Engineer: The target is the trehalose utilization protein ThuA from a Poribacteria bacterium: MEGNNDIQVIAWSEFTEPESVYPTGIHGCLADHLNSCQGVTASVSSIEDPDQGVSEEQLESADVLIWFGHVKHGDVADTSVERIVKYVKENGLGFLGLHSTHFARPFKALMETECSFRAYVENGTKGDIKVVAPDHPIAAGVSDFTIPRVEWYGEPYAVPKAETVVLAGVYDNYTELTRDGLAWTVENGRVFYLRPGHETFPIYHMPEVKKIVENAVRWLAKAT

The starting design is a 64-residue minibinder: EIRTLKELIEFLEESDDDDNEEYIDIVRNFDVGSVGEIDFGDFEILVYFLDEDRVIVQIFEDRR

Here is the predicted structure of the unmutated complex.
Amino acid sequence: MEGNNDIQVIAWSEFTEPESVYPTGIHGCLADHLNSCQGVTASVSSIEDPDQGVSEEQLESADVLIWFGHVKHGDVADTSVERIVKYVKENGLGFLGLHSTHFARPFKALMETECSFRAYVENGTKGDIKVVAPDHPIAAGVSDFTIPRVEWYGEPYAVPKAETVVLAGVYDNYTELTRDGLAWTVENGRVFYLRPGHETFPIYHMPEVKKIVENAVRWLAKAT
Amino acid sequence: EIRTLKELIEFLEESDDDDNEEYIDIVRNFDVGSVGEIDFGDFEILVYFLDEDRVIVQIFEDRR
Repeated sequence: MEGNNDIQVIAWSEFTEPESVYPTGIHGCLADHLNSCQGVTASVSSIEDPDQGVSEEQLESADVLIWFGHVKHGDVADTSVERIVKYVKENGLGFLGLHSTHFARPFKALMETECSFRAYVENGTKGDIKVVAPDHPIAAGVSDFTIPRVEWYGEPYAVPKAETVVLAGVYDNYTELTRDGLAWTVENGRVFYLRPGHETFPIYHMPEVKKIVENAVRWLAKAT
Repeated sequence: EIRTLKELIEFLEESDDDDNEEYIDIVRNFDVGSVGEIDFGDFEILVYFLDEDRVIVQIFEDRR
């Protein structure tokens, strides 16, 4: 019996990340960390699971769904998208979109926009992550930090205006500025997008990123 | 195009926004190396303060 009053998290991934960087997937990496956090219980699921890892039973029991999509966006079924959107809008399920999830069908359906970026540099660059909203719960205990190598996405990012820009990134010899942590409320549910990432870079192993994810989970679950 | 703190202040001074003095005060109290955000009229503005004189600015039209 898992903790009854714990925040219940489902960490979802396509599970196509290279084993050399993420032996249990990005979702496994994050779930392991979250399970070490007081008051949080996390499980993993993936697109290959029954109901593509987002069954009615799973979503009804969850407070937060973490989503990492990359190359299988088109494989996510209409019924999976509709279920996620329903649970977010009606039941208040929190949704955390990671990096390439900007093109994920559930995220685009929640945002009701194209969610495109102007440009990208996949080989990665150094990124300086800046706290924009230090009083927002997602920023609790978070200071500015540097990611040595991270995929860059360039503005403008085609999403609705965020309720809060929590994080920004400064890139490419200080010539580019991007929104790197964006928070919304979509009807009854909270949504956060964390832009820094890439399936081949060990960014989600960084303590600073794990802290942001833990804080995001708590905010998305309406515990903060 | 805005590349300096002086140019950013001039941009804010030229606006019809009732809160422009508040935003000017905010930008004058910047910390070098920080990022600030301003909801300014129909715009969302992000500013990175490179040094005492230079900024990087991203301006987004406020669409809902």

Where do they meet?

Analyst: Mostly along three binder strands. On the first, G33 makes a backbone hydrogen bond to target K130, V35 rests against target K130 and V132, and D39 forms a salt bridge with target K161. On the second, L46 meets target L177 and R179, while Y48 covers target V170 and L177. On the third, I56 touches target Y174 and T175, Q58 meets target L177, and F60 lies against target E155 and R179. The binder's D62 and R64 sit near target K161 in the terminal loop. All structures and binding changes here are computed, not measured.

Engineer: With that as the parent, what does F60S do?

Analyst: It is predicted to weaken binding greatly. The phenylalanine lies against target E155 and R179, and with serine the binder has no reliable placement. Charged side chains offer packing surface too, and serine is probably too small to cover it.

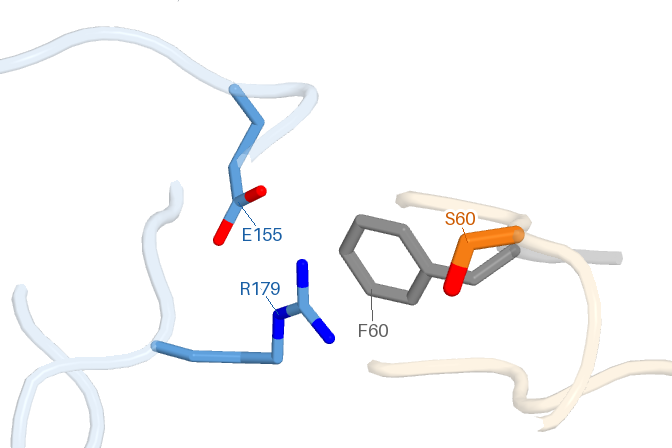
Binder swap F60S beside target E155 and R179, with the old side chain gray, the new one orange and target residues blue. Throughout, dashed lines are the polar contacts of just the one model drawn; some don't hold up in repeat predictions, and the text doesn't count them.

Engineer: And F60E?

Analyst: Predicted binding falls sharply. Glutamate could in principle pair with target R179, but it would also sit near the like-charged E155 and give up the ring's broad surface. No dependable complex emerges.

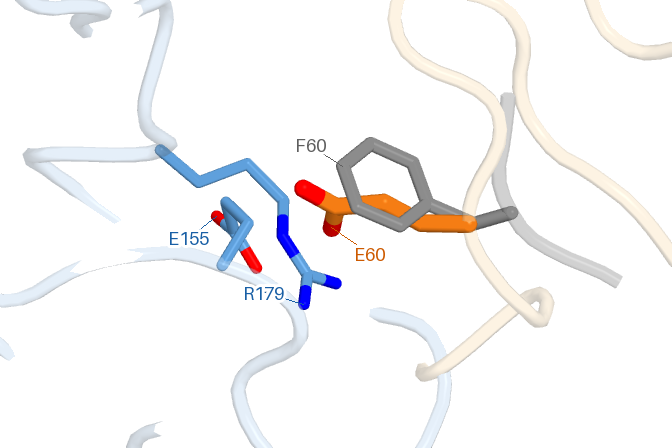
Binder swap F60E with target E155 and R179.

Engineer: What about R63E, in the terminal loop?

Analyst: This swap is expected to weaken binding severely. Binder R63 only grazes target K161, yet the mutant has no well-defined pose. That slight contact does not explain the loss.

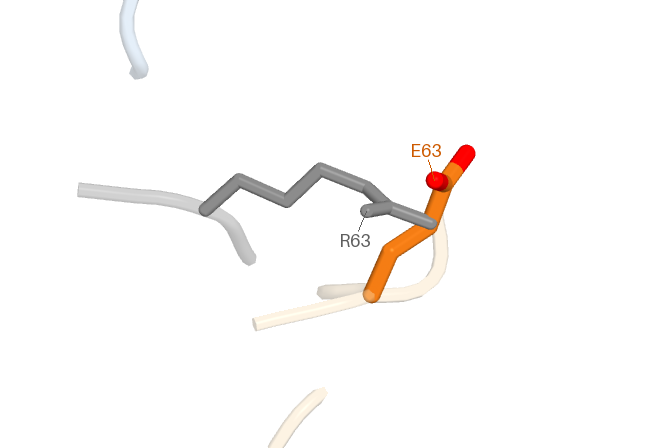
Binder swap R63E, with no target residue close enough to draw.

Engineer: How does L46I/F60V/R64Q fare?

Analyst: Modelled binding is much weaker, and the binder's position becomes uncertain. R64Q removes a positive charge near target K161, which might help, but L46I reshapes a side chain touching target L177 and R179, and F60V removes the ring. Their effects cannot be separated.

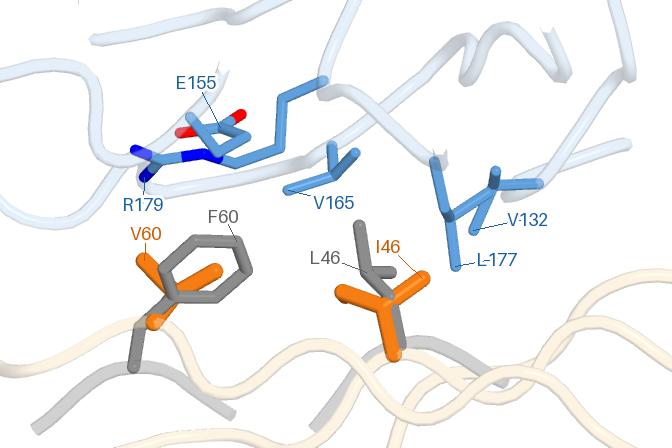
Binder swaps L46I and F60V near target E155, L177 and R179.

Engineer: What happens with I56M on the third strand?

Analyst: Predicted binding is essentially unchanged. Isoleucine touches target Y174 and T175, whereas the longer, flexible methionine reaches T175, E176 and L177. Binder D62 also gains a hydrogen bond to the backbone of target K161. It looks like an even trade, and the parent keeps I56.

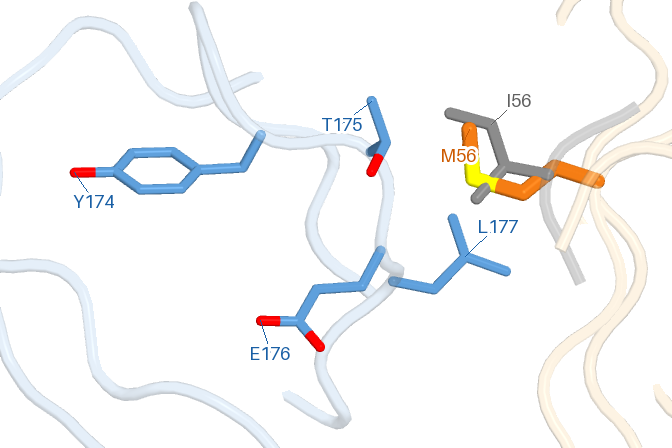
Binder swap I56M beside target Y174, T175, E176 and L177.

Engineer: And D62Y, in the terminal loop?

Analyst: That is predicted to strengthen binding. Aspartate rests only against target K161, while tyrosine covers P160 and K161 and hydrogen bonds to R179. A ring tipped with a hydroxyl plausibly suits this spot by providing both packing and polar reach. Binder G41 also gains a backbone hydrogen bond to target K161, and binder I56 now meets target L177. This mutant becomes the parent.

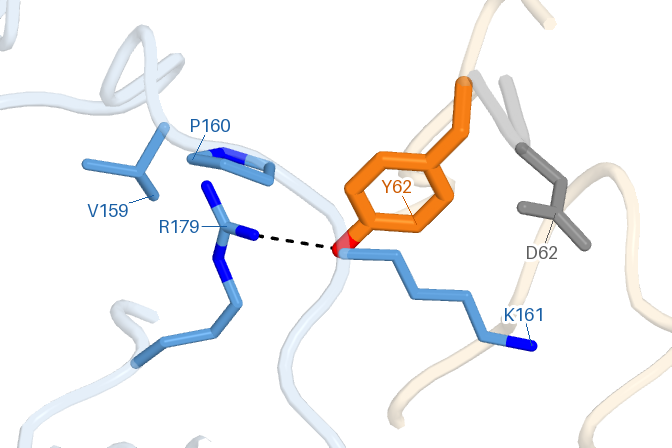
Binder swap D62Y with target V159, P160, K161 and R179.

Engineer: What does F60W do on that parent?

Analyst: It is predicted to weaken binding substantially. Tryptophan keeps the contacts with target E155 and R179 and adds a hydrogen bond to E155, while binder Y48, L50 and I56 pick up target Y174. However, binder G41 loses its bond to target K161, and binder Q58 leaves target E176. The larger ring may force the strands to sit differently, at a cost the new contacts do not repay.

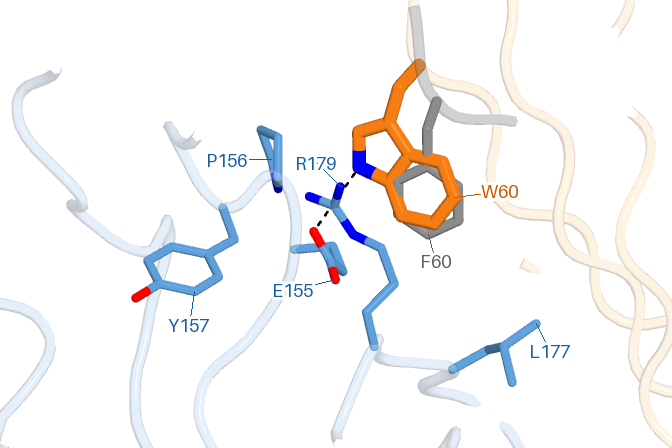
Binder swap F60W among target E155, P156, Y157, L177 and R179.

Engineer: How about V35Y on the first strand?

Analyst: Expected binding drops steeply. Valine fits against target K130, V132 and A168; tyrosine meets V132, A168 and L177, and the binder shifts. Binder L46, Y48 and L50 gain contacts, but the backbone bonds from G33 to target K130 and from G41 to target K161 disappear, as does Q58's contact with target E176. The extra bulk probably keeps the strand from seating closely.

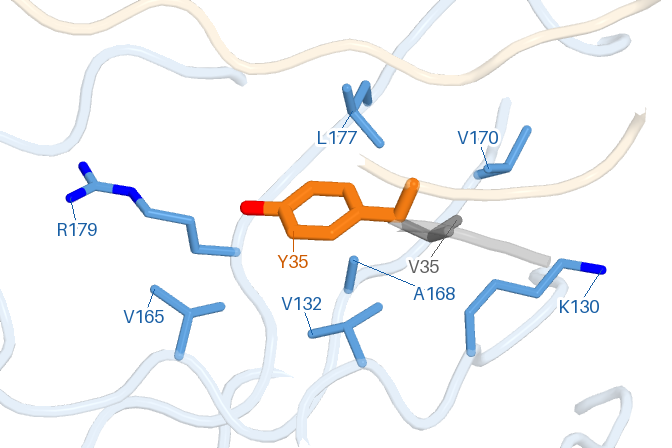
Binder swap V35Y near target K130, V132, A168 and L177.

Engineer: And D51P on the second strand?

Analyst: The swap is predicted to strengthen binding, and it joins D62Y in the parent. Neither residue has a steady contact with the target, and binder Q58 even loses a hydrogen bond to the backbone of target L177, so contacts do not account for the gain. Proline might steady the binder's local shape, but that is conjecture.

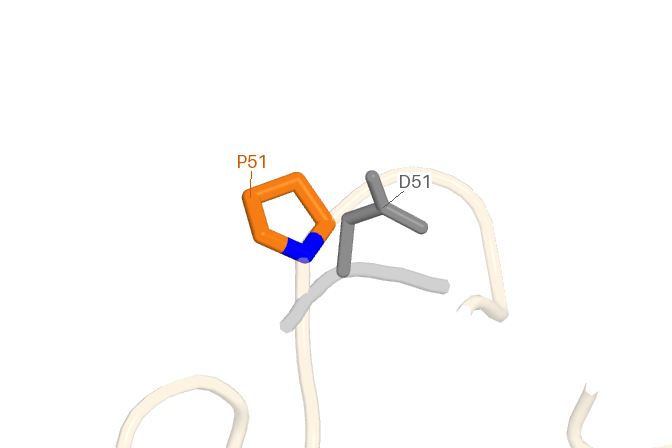
Binder swap D51P, with no target residue within drawing distance.

Engineer: What comes of Q58F?

Analyst: Much weaker binding is predicted. On the third strand, glutamine lies against target E176 and L177. Phenylalanine meets target E155 instead, and binder I56 loses target L177 as well. The ring seems to draw this stretch away from the leucine it otherwise covers.

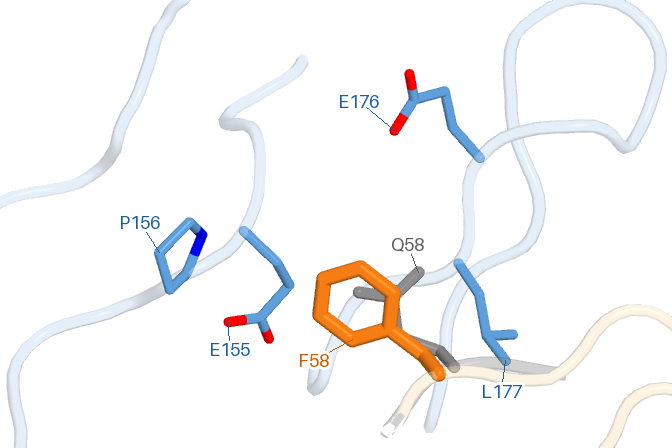
Binder swap Q58F with target E155, P156, E176 and L177.

Engineer: And Y48L on the second strand?

Analyst: Computed binding stays about level, so the parent retains Y48. Leucine preserves the contacts with target V170 and L177 and adds Y174. Binder V35, L46 and L50 also pick up target L177, V132 and Y174, respectively. This patch apparently needs hydrophobic cover more than it needs a ring or hydroxyl.

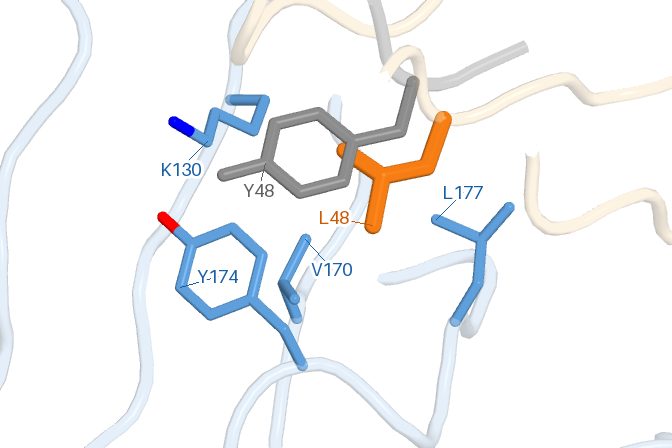
Binder swap Y48L beside target V170, Y174 and L177.

Engineer: What is the result of I56S/Q58I/Y62S?

Analyst: Together they are predicted to weaken binding markedly. Binder I56 rests on target L177, but serine only brushes it and Y174. At binder position 58, isoleucine keeps target L177 and drops E176. Binder S62 retains target K161 but loses P160 and the hydrogen bond to R179. New contacts from binder V35, E37 and Y48 do not compensate. Shortening two interface side chains is a plausible cause, though no swap is isolated.

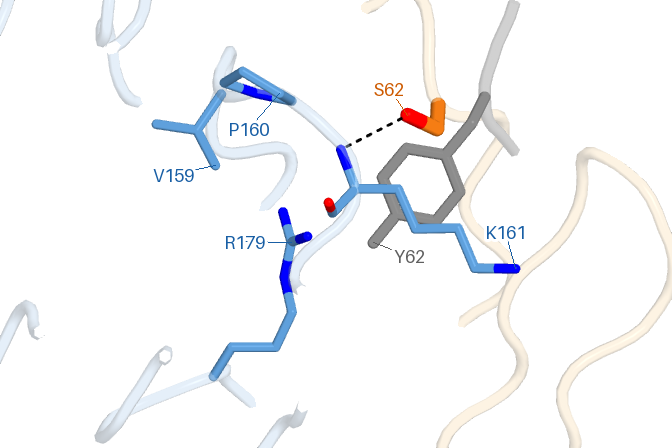
Binder swap Y62S with target V159, P160, K161 and R179.

Engineer: How does V35T/G36S/Y62E compare?

Analyst: Its predicted binding is far weaker, with no trustworthy bound arrangement. Threonine puts a hydroxyl where valine meets target K130, V132 and A168. Glutamate removes the ring that covers target P160 and K161, along with the hydroxyl that reaches R179. Binder G36 has no steady target contact, although serine could restrict the first strand. Any of these might contribute.

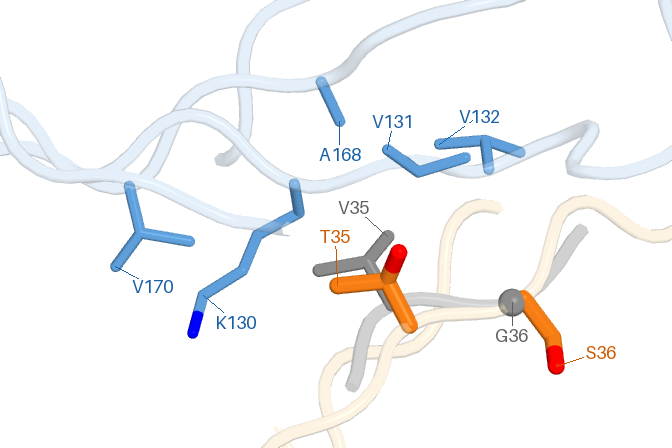
Binder swaps V35T and G36S near target K130, V131, V132 and A168.

Engineer: What about G33M/G41A/F60L?

Analyst: A large loss of binding is predicted, and the binder cannot be placed reliably. In the parent, G33 bonds through its backbone to target K130, G41 lightly touches target K161 from a loop, and F60 covers target E155 and R179. Replacing the glycines may crowd the backbone, while leucine lacks the flat aromatic face. The blame cannot be divided among them.

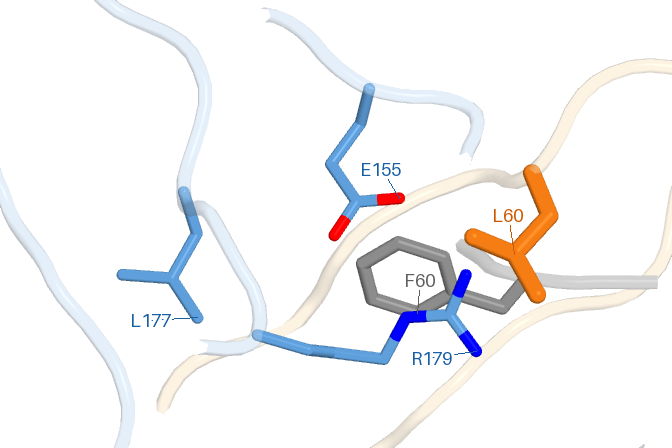
Binder swap F60L with target E155, L177 and R179.

Engineer: And F60G alone?

Analyst: It is expected to weaken binding drastically. Glycine leaves no side chain to lie against target E155 and R179, and no convincing pose remains. Together with serine, glutamate and tryptophan, this suggests a site matched to phenylalanine's size and shape.

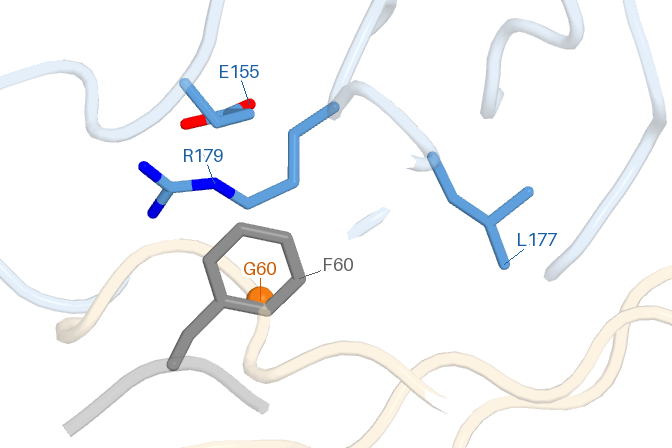
Binder swap F60G beside target E155, L177 and R179.

Engineer: What does F43L/I56V/I59R do?

Analyst: This combination is predicted to strengthen binding, and all three swaps enter the parent. Valine keeps isoleucine's contact with target L177 using a smaller branched side chain. Binder positions 43 and 59, on the second and third strands, have no steady target contact before or after. The contacts leave the gain unexplained, and no single swap can take credit.

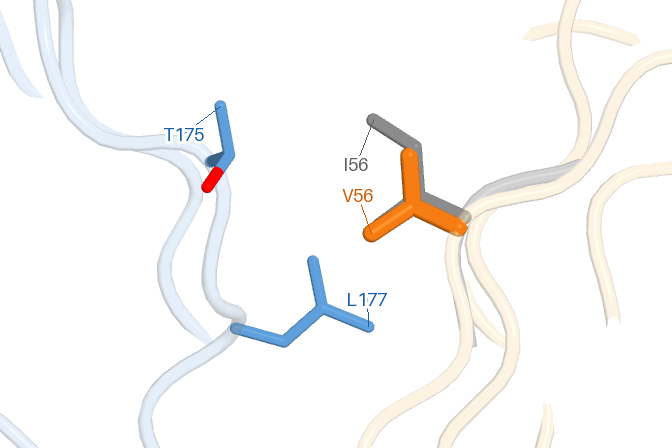
Binder swap I56V with target T175 and L177.

Engineer: And V35I/Q58N/Y62Q?

Analyst: Modelled binding weakens greatly, leaving no reliable pose, so the parent stands. Isoleucine adds bulk where valine meets target K130, V132 and A168. Asparagine shortens the side chain reaching target L177, and glutamine replaces the tyrosine spanning target P160, K161 and R179. The lost ring is a reasonable suspect, but the two subtler swaps may matter too.

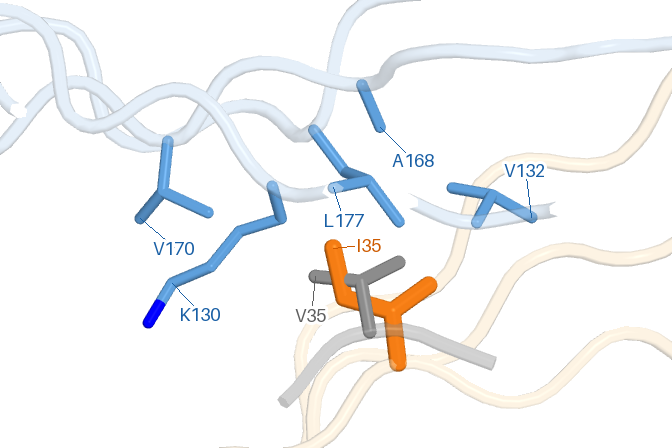
Binder swap V35I near target K130, V132, A168, V170 and L177.

Engineer: Which design comes out best overall?

Analyst: The one carrying F43L/D51P/I56V/I59R/D62Y. It is predicted to bind far more strongly than the starting design, with a confidently modelled interface: EIRTLKELIEFLEESDDDDNEEYIDIVRNFDVGSVGEIDFGDLEILVYFLPEDRVVVQRFEYRR

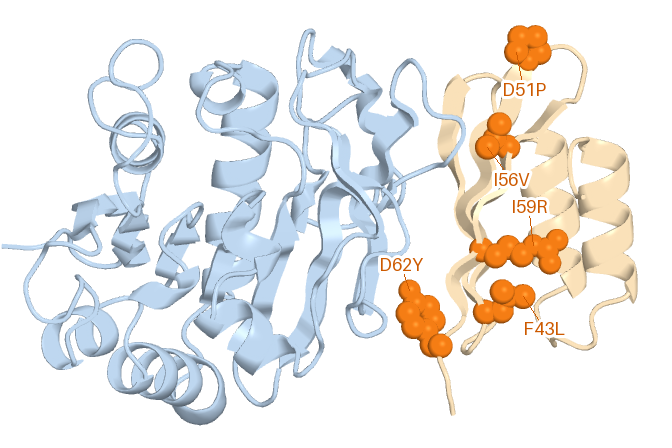
The whole final complex, with the target pale blue, the binder pale orange and side chains that differ from the start as orange spheres.

Engineer: So what does this target want from a binder?

Analyst: The predictions favor two aromatic anchors on the binder: F60 against target E155 and R179, and Y62 across target P160 and K161 with a hydrogen bond to R179. They favor a compact V35 against target K130, V132 and A168, and cover for target L177 from binder positions 48, 56 and 58. Tyrosine or leucine serves at 48, a moderate hydrophobic side chain such as valine, isoleucine or methionine at 56, and glutamine at 58.

The best model also keeps binder D39's salt bridge to target K161 and the backbone bonds from binder G33 and G41 to target K130 and K161, though none of those binder residues is swapped alone. Away from the contacts, the predictions favor P51 and keeping R63, with L43 and R59 supported only alongside V56.

They disfavor shrinking, charging or enlarging binder F60 and putting large rings at 35 or 58. Extra contacts alone are a poor guide, since several mutants gain them while losing existing hydrogen bonds, and their predicted binding is much weaker.